An arginine stands out on this site: it projects from a target helix whose neighbouring side chains are mostly small or greasy, so a binder has to accommodate a positive charge beside an oily patch. The target is a DUF6969 domain-containing protein from Pseudomonadota, and the binder is a minibinder of 73 residues. Every structure and every verdict on binding below was computed from models, and none was measured at the bench.

Target sequence: MNDNTFEIDNNVFTKLSRIQLELMADAGARIIECYRVLQKGGLNIVGEVLKGQGEFYELEHYPKDDVFDGETNSQYYYHAHRAETSENGHFHTFLRQPGMPPGLLPVPHDGAESWPEGRDSLSHLIGISMDAYGFPLGLFATNRWVTAEAWYKAEDVIAMLDHFRIDHAYPSWPVNLWISAMLVLFRPQIEALIQQRDQIIADWKLKHTGMDVYEDRELEITGYASINVEQQIRHVVAAIGKHDMST

Starting binder sequence: MEPKRKILTVEEFLKLWRLAKEARESGSDSAQVGILPDINEKDEIVVTFLPPEEIEEYKDYDNFFLVPAFYLR

The predicted pose of the binder on its target:
């Protein structure tokens, strides 16, 4: 199986604008506050999306029927694809067509598989791998068949990131604030993973002719980056200290 | 008052960050203390707290920002 593990270059932080670094610091503060509030009540991120849902089964979305924000057209669900050895789950995040920047269209597609169209179209943004204690382990991108999305080019998906926000109480307001802030705090890794996703697809297409690359079940994960929330915040602090005021 | 250097946890630093942002956005007239954050060789957040008499000397530094003085109590 293809190992597309990715490590971000720390130099990327020194190239971010002061405004972006401040947004990332604010997102980090929100994430830490969400952890504090949940932990004070004996709760965690994963527990909140699973509560009241019965037993945790592979192939099901948690909470039932996914979480949507009707204002932003953002969507997520929690999913396990556990085999036999350990229980890890992950979030999948999406933006649906009415929430996208105007004029974005999926890439041209000549394969037999039908993609979601018009207002039913959606794009995956990023996956967030979680441990059993409700803390994030990594970020990952996938092929189209995994999520049944319409495929938008990397530049367009990156533009969608600014539009993702879940701001309501179902299933848990701290979880919804947390997931929204995760996409801000880890913006550099997410952009890199989305760009790598398209490169991996292009390279795979060249090596595996005669097949619709977006439907090739041998290509599932198009990139993975291990993360740590506190370490990311330390990188942001270090970059703020080095930023030139004149730029 | 002498500048003091303290090692802060991520949570402690982010509390300062929020307080500074809130004070700036509200136009607070509260007395201000300058702070200079950095990262040491052990990857720890180190903050230097500047007394009011030193603020003018550092106001043009990239990493300088202000927090309400009551934080030091």
């Amino acid at each position: 199986m293809n190992d597309n593990t990715f490590e971000i270059d720390n130099n990327v932080f020194t190239k971010l604008s002061r405004i972006q670094l401040e947004l990332m610091a604010d997102a980090g503060a929100r994430i830490i506050e969400c952890y504090r509030v949940l932990q004070k009540g004996g709760l965690n991120i994963v527990g909140e999306v699973l509560k009241g849902q019965g037993e945790f089964y592979e192939l099901e979305h948690y909470p039932k029927d996914d979480v949507f924000d009707g204002e932003t057209n953002s969507q997520y669900y929690y999913h396990a694809h556990r085999a036999e050895t350990s229980e890890n789950g992950h979030f999948h995040t999406f933006l649906r067509q009415p929430g996208m920047p105007p004029g974005l269209l999926p890439v041209p597609h000549d394969g037999a598989e039908s993609w979601p169209e018009g207002r039913d179209s959606l794009s995956h943004l990023i996956g967030i791998s979680m441990d059993a204690y409700g803390f994030p382990l990594g970020l990952f991108a996938t092929n189209r068949w995994v999520t049944a999305e319409a495929w938008y080019k990397a530049e367009d998906v990156i533009a969608m990131l600014d539009h993702f926000r879940i701001d309501h109480a179902y299933p848990s307001w701290p979880v919804n604030l947390w997931i929204s802030a995760m996409l801000v705090l880890f913006r550099p890794q997410i952009e890199a993973l989305i760009q790598q996703r398209d490169q991996i697809i292009a390279d795979w297409k060249l090596k595996h002719t005669g097949m619709d690359v977006y439907e090739d079940r041998e290509l599932e994960i198009t990139g993975y980056a291990s993360i740590n929330v506190e370490q990311q915040i330390r990188h942001v602090v270090a970059a703020i200290g080095k930023h030139d005021m004149s730029t | 008052m002498e500048p003091k250097r303290k090692i802060l946890t991520v949570e402690e630093f982010l509390k300062l960050w929020r307080l500074a942002k809130e004070a700036r956005e509200s136009g607070s007239d509260s007395a201000q203390v300058g702070i200079l954050p950095d990262i040491n060789e052990k990857d720890e957040i180190v903050v230097t707290f500047l007394p009011p008499e030193e603020i003018e000397e550092y106001k043009d530094y990239d990493n300088f920002f202000l927090v309400p003085a009551f934080y030091l109590r």

The arginine is the target's R234. On the same helix lie I233, V237, A238, I240 and G241, and a second target helix contributes R18, E22, A25, D26, A29 and I32. The target's H243 and M245 sit in a loop at the edge. The starting binder could not be placed on this surface with any confidence, so its own contacts were unknown. Each variant below was compared with the parent sequence, meaning the best design up to that point.

The first variant carried L36->I and I39->V, both in the binder's strand 2. What the old side chains touched could not be said, because the starting model was unreliable. If the binder was given this pair, it would likely bind the target better, so both mutations were carried into the parent sequence. In the new model, V39 lay against the target's R234, V237 and A238, while I36 had no lasting contact. A compact, greasy valine plausibly suited that mostly nonpolar patch, though the pair was never separated.

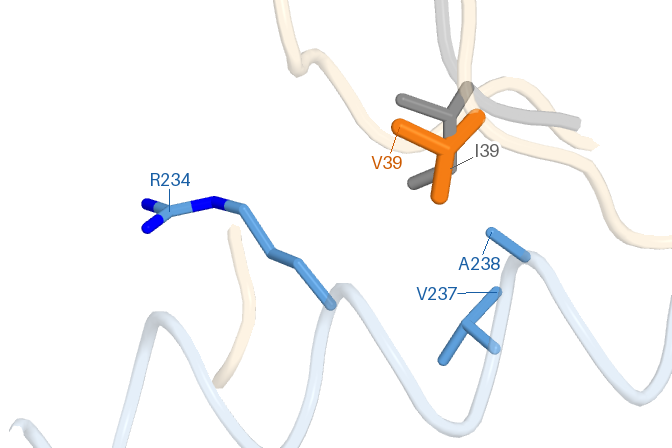
Close-up of I39->V, with the old side chain in gray, the new one in orange and the target's R234, V237 and A238 in blue. Here and below, any dashes link polar atoms that lie close in one sampled model; some don't hold up in repeat predictions, and the text doesn't count them.

The next variant combined I45->W in strand 3 with Y61->W in a loop. In the parent sequence, binder I45 rested on the target's R234 and V237, and binder Y61 sat against the target's M245. In this binder, the two mutations together were predicted to reduce binding severely, and the parent sequence stayed as it was. The model no longer settled on a reliable placement, so no new contacts could be read. Tryptophan is much bulkier than isoleucine and may not have fitted at position 45, but the pairing leaves the blame open.

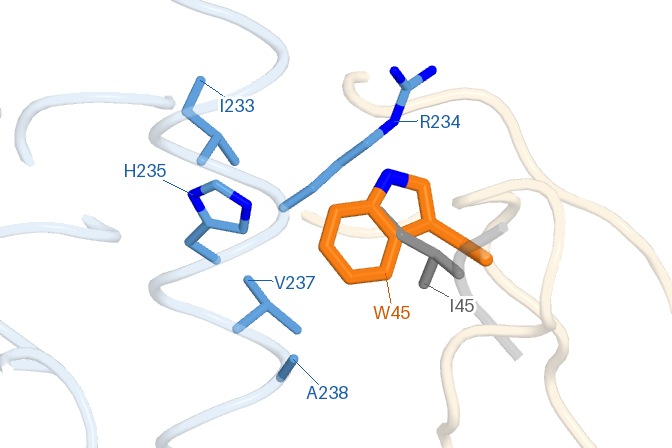
Close-up of I45->W, with the target's I233, R234, H235, V237 and A238.

Two positions on the binder's helix 1 changed in the following variant: V10->T and F13->Y. Binder V10 had nestled against the target's E230, I233 and R234, and binder F13 against the target's V237. Binding-wise, the variant was predicted to be badly impaired, and it was set aside. Its placement on the target was lost in the model, so the new contacts are unknown. Both mutations added a hydroxyl group to a greasy side chain, which may have cost some favourable burial; which one mattered more cannot be told.

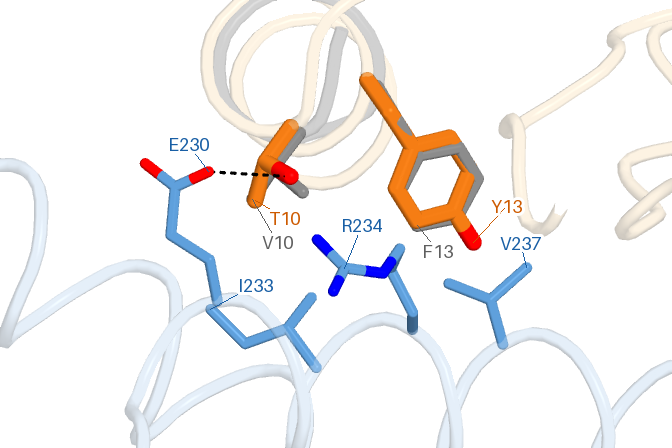
Close-up of V10->T and F13->Y, with the target's E230, I233, R234 and V237.

Next came D43->Y in strand 3 and D62->N in a loop. The backbone of binder D43 had hydrogen-bonded to the target's R234. Binder D62 did more: its backbone hydrogen-bonded to the target's R18, and the residue also hydrogen-bonded to H243 and lay against H243 and M245. If the binder was given both mutations, it would likely bind the target no differently, so the parent sequence was kept. Y43 now lay against the target's R234 and H235 and hydrogen-bonded to H235, while N62 kept only the backbone bond to the target's R18. The gains at one position may have offset the losses at the other.

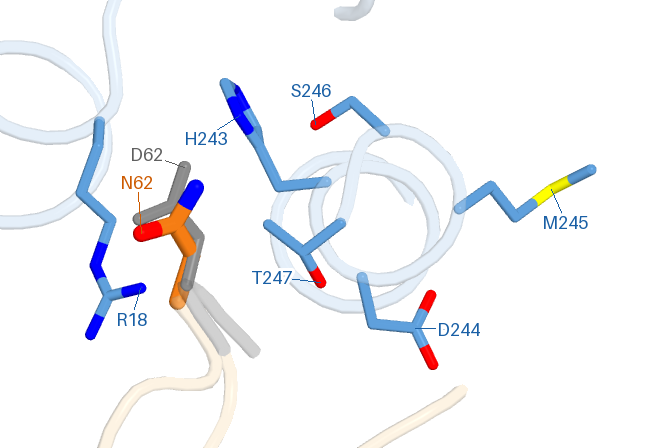
Close-up of D62->N, with the target's R18, H243, D244, M245, S246 and T247.

Another variant paired R18->Y on helix 1 with I45->V in strand 3. The binder's own R18 had leaned on the target's A29, and binder I45 on the target's R234 and V237. In this binder, the pair was predicted to reduce binding severely, and neither mutation was kept. Again the model gave no dependable placement. Valine is greasy like isoleucine but smaller, so it may have filled the space at position 45 less well; equally, the bulky tyrosine may have been at fault.

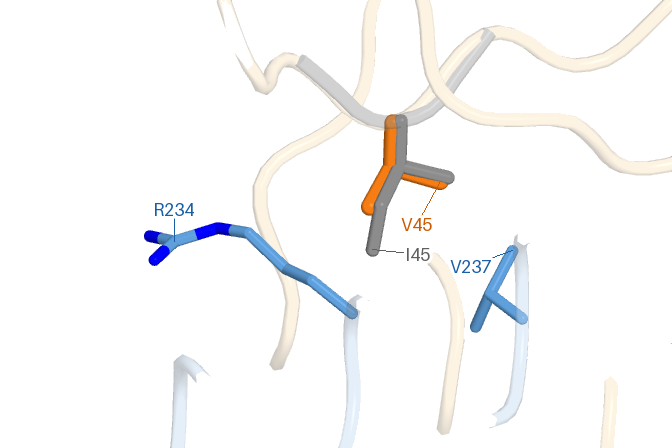
Close-up of I45->V, with the target's R234 and V237.

Binder position 18 changed again in the next variant, R18->N, together with D43->R. In the parent sequence, binder R18 lay on the target's A29, and the backbone of binder D43 hydrogen-bonded to the target's R234. Binding-wise, the variant was predicted to be essentially unchanged, and the parent sequence stood. N18 only grazed A29, and binder D62 lost its contact with the target's M245. R43, however, kept the backbone bond to R234. A bond made by the backbone need not depend on the side chain's charge, which may be why reversing that charge was tolerated.

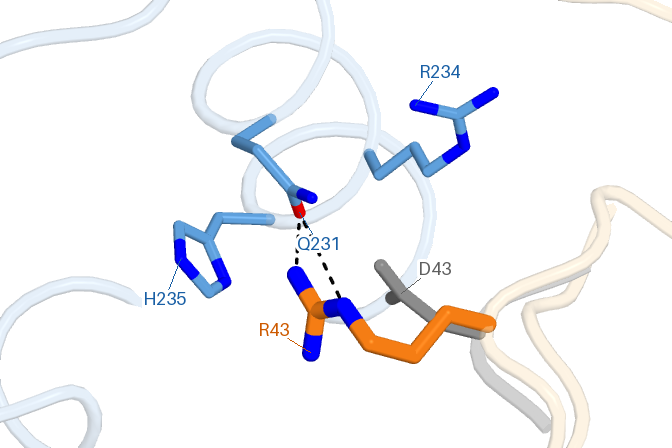
Close-up of D43->R, with the target's Q231, R234 and H235.

The variant after that carried W17->I on helix 1 and N63->L in a loop. Binder W17 had covered the target's E22, A25 and I240 and hydrogen-bonded to D26. The side chain of binder N63 had hydrogen-bonded to the backbone of the target's G241 and rested against that glycine. If the binder was given these two mutations, it would likely bind the target far worse, so they were dropped. No trustworthy placement emerged. Isoleucine and leucine cannot form side-chain hydrogen bonds, so both polar contacts were necessarily given up, a likely contributor to the result.

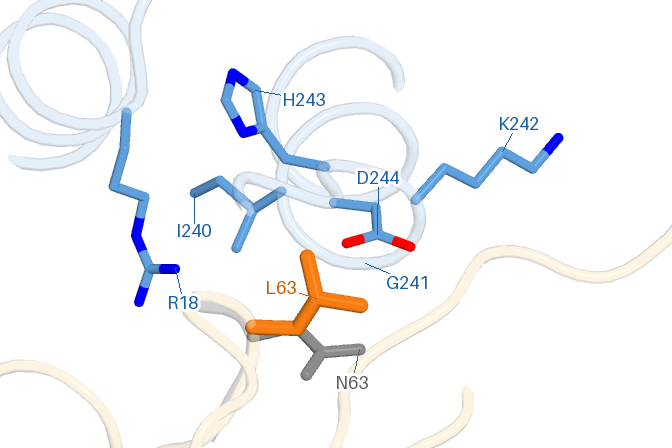
Close-up of N63->L, with the target's R18, I240, G241, K242, H243 and D244.

One variant returned strand 2 to its original residue with V39->I and added D60->E in a loop. Binder V39 had been lying on the target's R234, V237 and A238, while binder D60 made only glancing contact with M245. In this binder, the two mutations were predicted to reduce binding, and the parent sequence was retained. I39 touched the same three target residues as V39 had, so its own contacts do not explain the drop. Elsewhere, binder I45 lost its contact with the target's R234, binder D62 lost M245, and E60 had no lasting contact. The extra bulk of isoleucine may have disturbed the neighbouring fit.

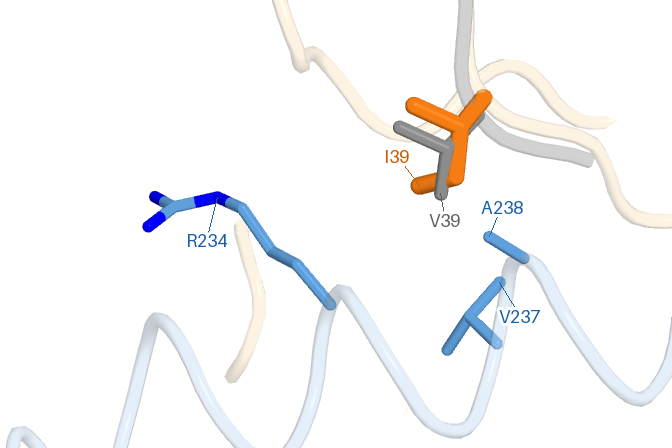
Close-up of V39->I, with the target's R234, V237 and A238.

Attention then moved to the loop and strand 4 with Y61->Q and F65->W. Binder Y61 had sat against the target's M245, and binder F65 against the target's R18 and I240. Binding-wise, the variant was predicted to be about the same as its parent, so it was not adopted. Q61 merely brushed the target's R18, whereas W65 kept both of F65's contacts and added E22. A larger aromatic ring offers more surface, which may have made up for the weaker contact at position 61.

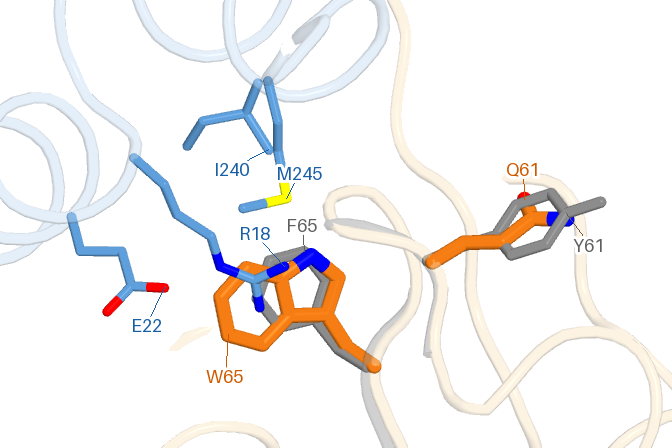
Close-up of Y61->Q and F65->W, with the target's R18, E22, I240 and M245.

The same two positions changed differently in the next variant: Y61->D and F65->M. The old contacts were those just described, tyrosine with the target's M245 and phenylalanine with its R18 and I240. If the binder was given this pair, it would likely bind the target about equally well, and the parent sequence was kept. D61 had no lasting contact, M65 only skimmed the target's R18, and binder D62 lost M245. The contacts alone would suggest a penalty, and they do not explain why none was predicted.

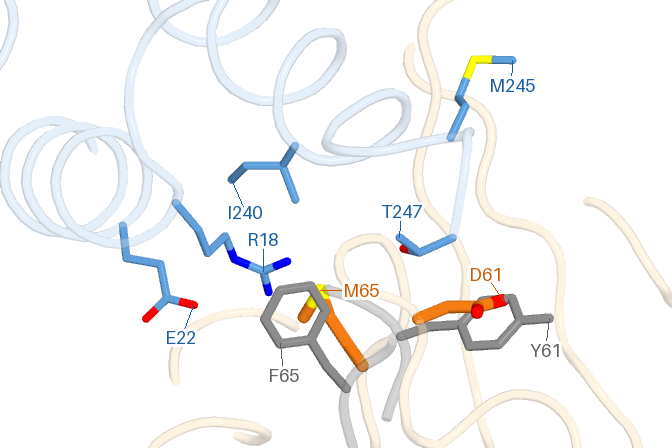
Close-up of Y61->D and F65->M, with the target's R18, E22, I240, M245 and T247.

Next, R18->L on helix 1 was combined with P52->A at helix 2. Binder R18 still rested on the target's A29, and binder P52 had no lasting contact. In this binder, the pair was predicted to improve binding, and both mutations joined the parent sequence. L18 lay on A29 just as the arginine had, and A52 still touched nothing steadily. An uncharged, greasy leucine plausibly suits a small nonpolar alanine better than a charged arginine does, but the share owed to P52->A is unknown.

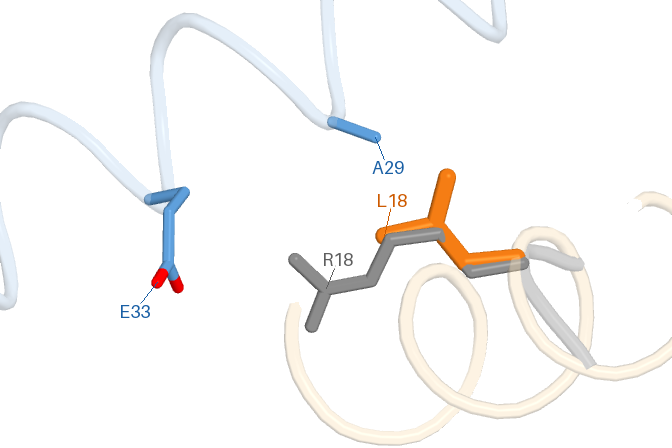
Close-up of R18->L, with the target's A29 and E33.

The following variant put acidic residues at P37->D in strand 2 and D43->E in strand 3, the latter already acidic. Binder P37 had lightly touched the target's V237, I240 and G241, and the backbone of binder D43 still bonded to R234. Binding-wise, the variant was predicted to be severely impaired, and it was rejected. Yet E43 kept the backbone bond and added a salt bridge to the target's R234. Around it, I36 gained I240 and the backbone of binder F64 bonded to the target's R18, while L18 lost A29, N63 lost its bond to G241, and F65 lost I240. D37 only grazed G241; a charge beside greasy V237 and I240 may have been unfavourable.

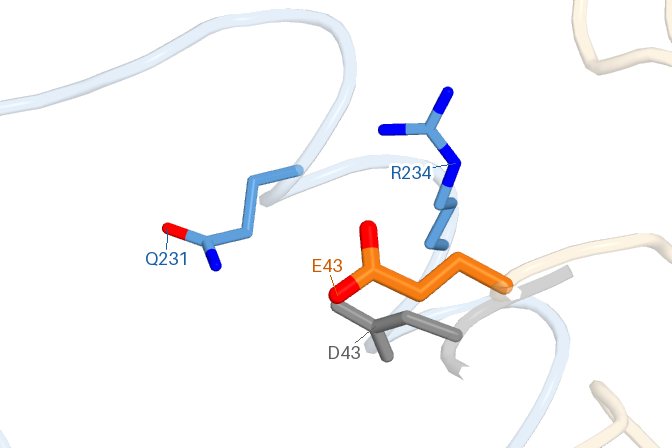
Close-up of D43->E, with the target's Q231 and R234.

Two positions away from the target changed next: P51->N in a loop and Y71->D near the end of the chain. Neither old side chain had a lasting contact. If the binder was given both mutations, it would likely bind the target far better, so they were carried forward. N51 and D71 made no lasting contact either. Instead, binder P37 now lay firmly against the target's I240 and G241, and the backbone of binder F64 bonded to the target's R18, although N63 lost its bond to G241 and F65 lost I240. The improvement may have come indirectly, but the contacts do not show how, nor which mutation was responsible.

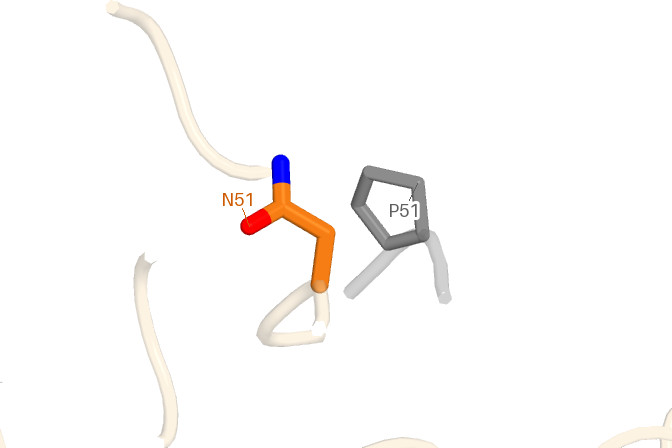
Close-up of P51->N, where no target residue is close enough to be drawn.

Helix 1 was revisited with F13->W and W17->Y. Binder F13 lay on the target's V237; binder W17 covered E22, A25 and I240 and hydrogen-bonded to D26. In this binder, the two mutations were predicted to reduce binding, and the parent sequence was left alone. W13 still rested on V237. Y17 kept E22, A25 and the bond to D26, and gained a bond to the backbone of E22, but it lost I240. Binder F65 picked up the target's R18 and I240, while P37 lost I240 and G241, and D62 lost its packing against R18. Tyrosine's smaller ring may have covered the greasy surface less fully.

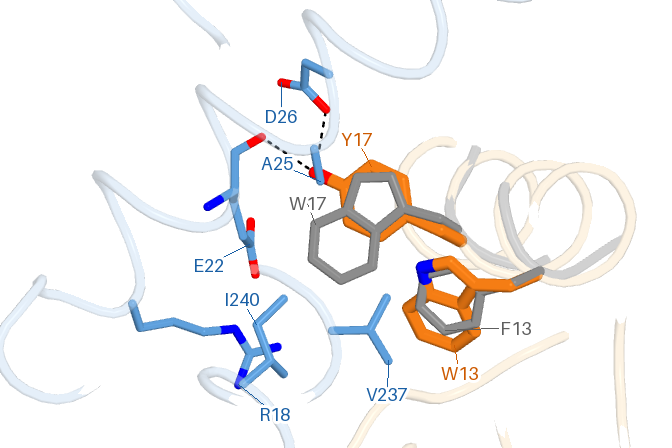
Close-up of F13->W and W17->Y, with the target's R18, E22, A25, D26, V237 and I240.

F13->W was then tried with a different partner, A69->I in a loop. As before, binder F13 sat against the target's V237, and binder A69 had no lasting contact. Binding-wise, the variant was predicted to be impaired, and it was not kept. W13 held V237, and I69 touched nothing steadily. Binder D43 gained a hydrogen bond to the target's Q231 and F65 gained I240, but P37 again lost I240 and G241, and D62 again lost its packing on R18. The larger tryptophan may have shifted its surroundings, though A69->I could also have contributed.

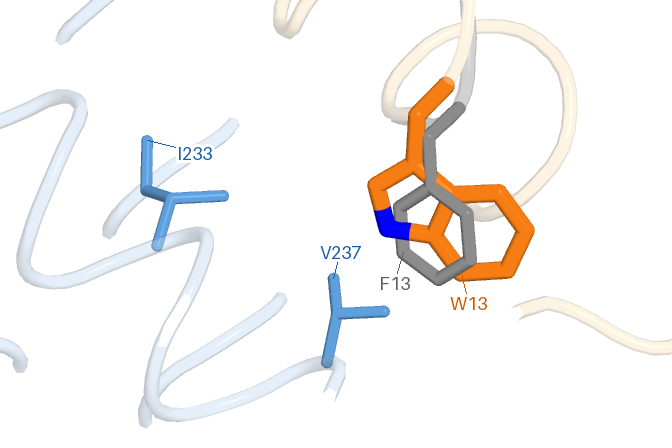
Close-up of F13->W, with the target's I233 and V237.

Another variant paired E11->L on helix 1 with D38->Q in strand 2. Binder E11 had lain against the target's I32, and binder D38 had only brushed V237 and K242. If the binder was given these mutations, it would likely bind the target far worse, so the parent sequence was unchanged. L11 barely reached I32, and Q38 lightly touched V237 and M245. Binder N63 and F65 both gained I240, but P37 lost I240 and G241, and D62 lost its packing on R18. Both mutations removed a negative charge, and D38 lay near the target's positive K242, so lost attraction may have played a part.

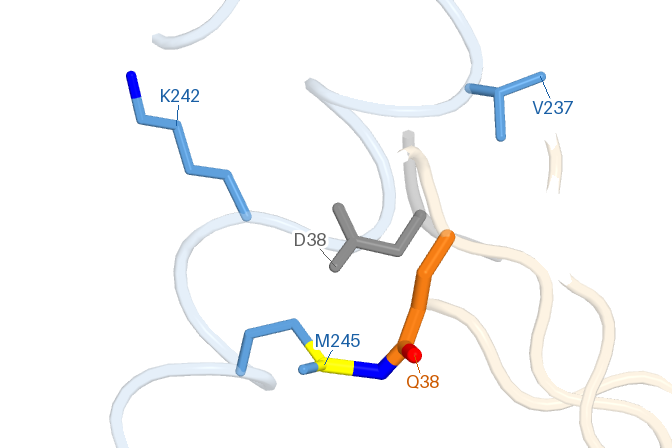
Close-up of D38->Q, with the target's V237, K242 and M245.

The best design overall was therefore the variant that introduced P51->N and Y71->D, on top of L36->I, I39->V, R18->L and P52->A. It was predicted to bind far better than the starting binder, with a confidently modelled interface.

Final binder sequence: MEPKRKILTVEEFLKLWLLAKEARESGSDSAQVGIIPDVNEKDEIVVTFLNAEEIEEYKDYDNFFLVPAFDLR

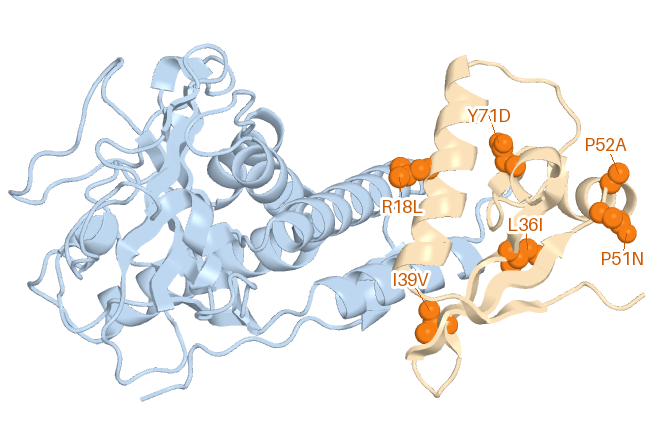
The whole final complex, with the target in pale blue, the binder in pale orange and the side chains that differ from the start shown as orange spheres.

What does this target want? The predictions favor a greasy face on helix 1. V10, F13 and L14 meet the target's I233, V237 and neighbouring residues, and L18 covers A29. Phenylalanine looks best at 13, since every variant with tyrosine or tryptophan there fared worse, though always alongside another mutation. Position 17 favors tryptophan, which combines broad greasy cover with a hydrogen bond to D26.

Across the strands, the predictions favor compact, greasy V39 and I45 beside R234 and V237, and an uncharged P37 against I240 and G241. Position 43 is more forgiving: its backbone bond to R234 can survive a change of side chain, and an added salt bridge did not rescue the variant that had one. In the loops, D62 and the backbone of F64 hold the target's R18, while positions 61 and 65 tolerated the paired changes tried.

The changes to avoid, with the doubt that paired mutations leave, are extra bulk at 13 or 45, a charge at 37, and the loss of polar groups at 17 and 63 or of negative charges at 11 and 38. Positions without target contact still deserve testing, as 51 and 71 showed. Whether any of these designs truly binds remains unknown.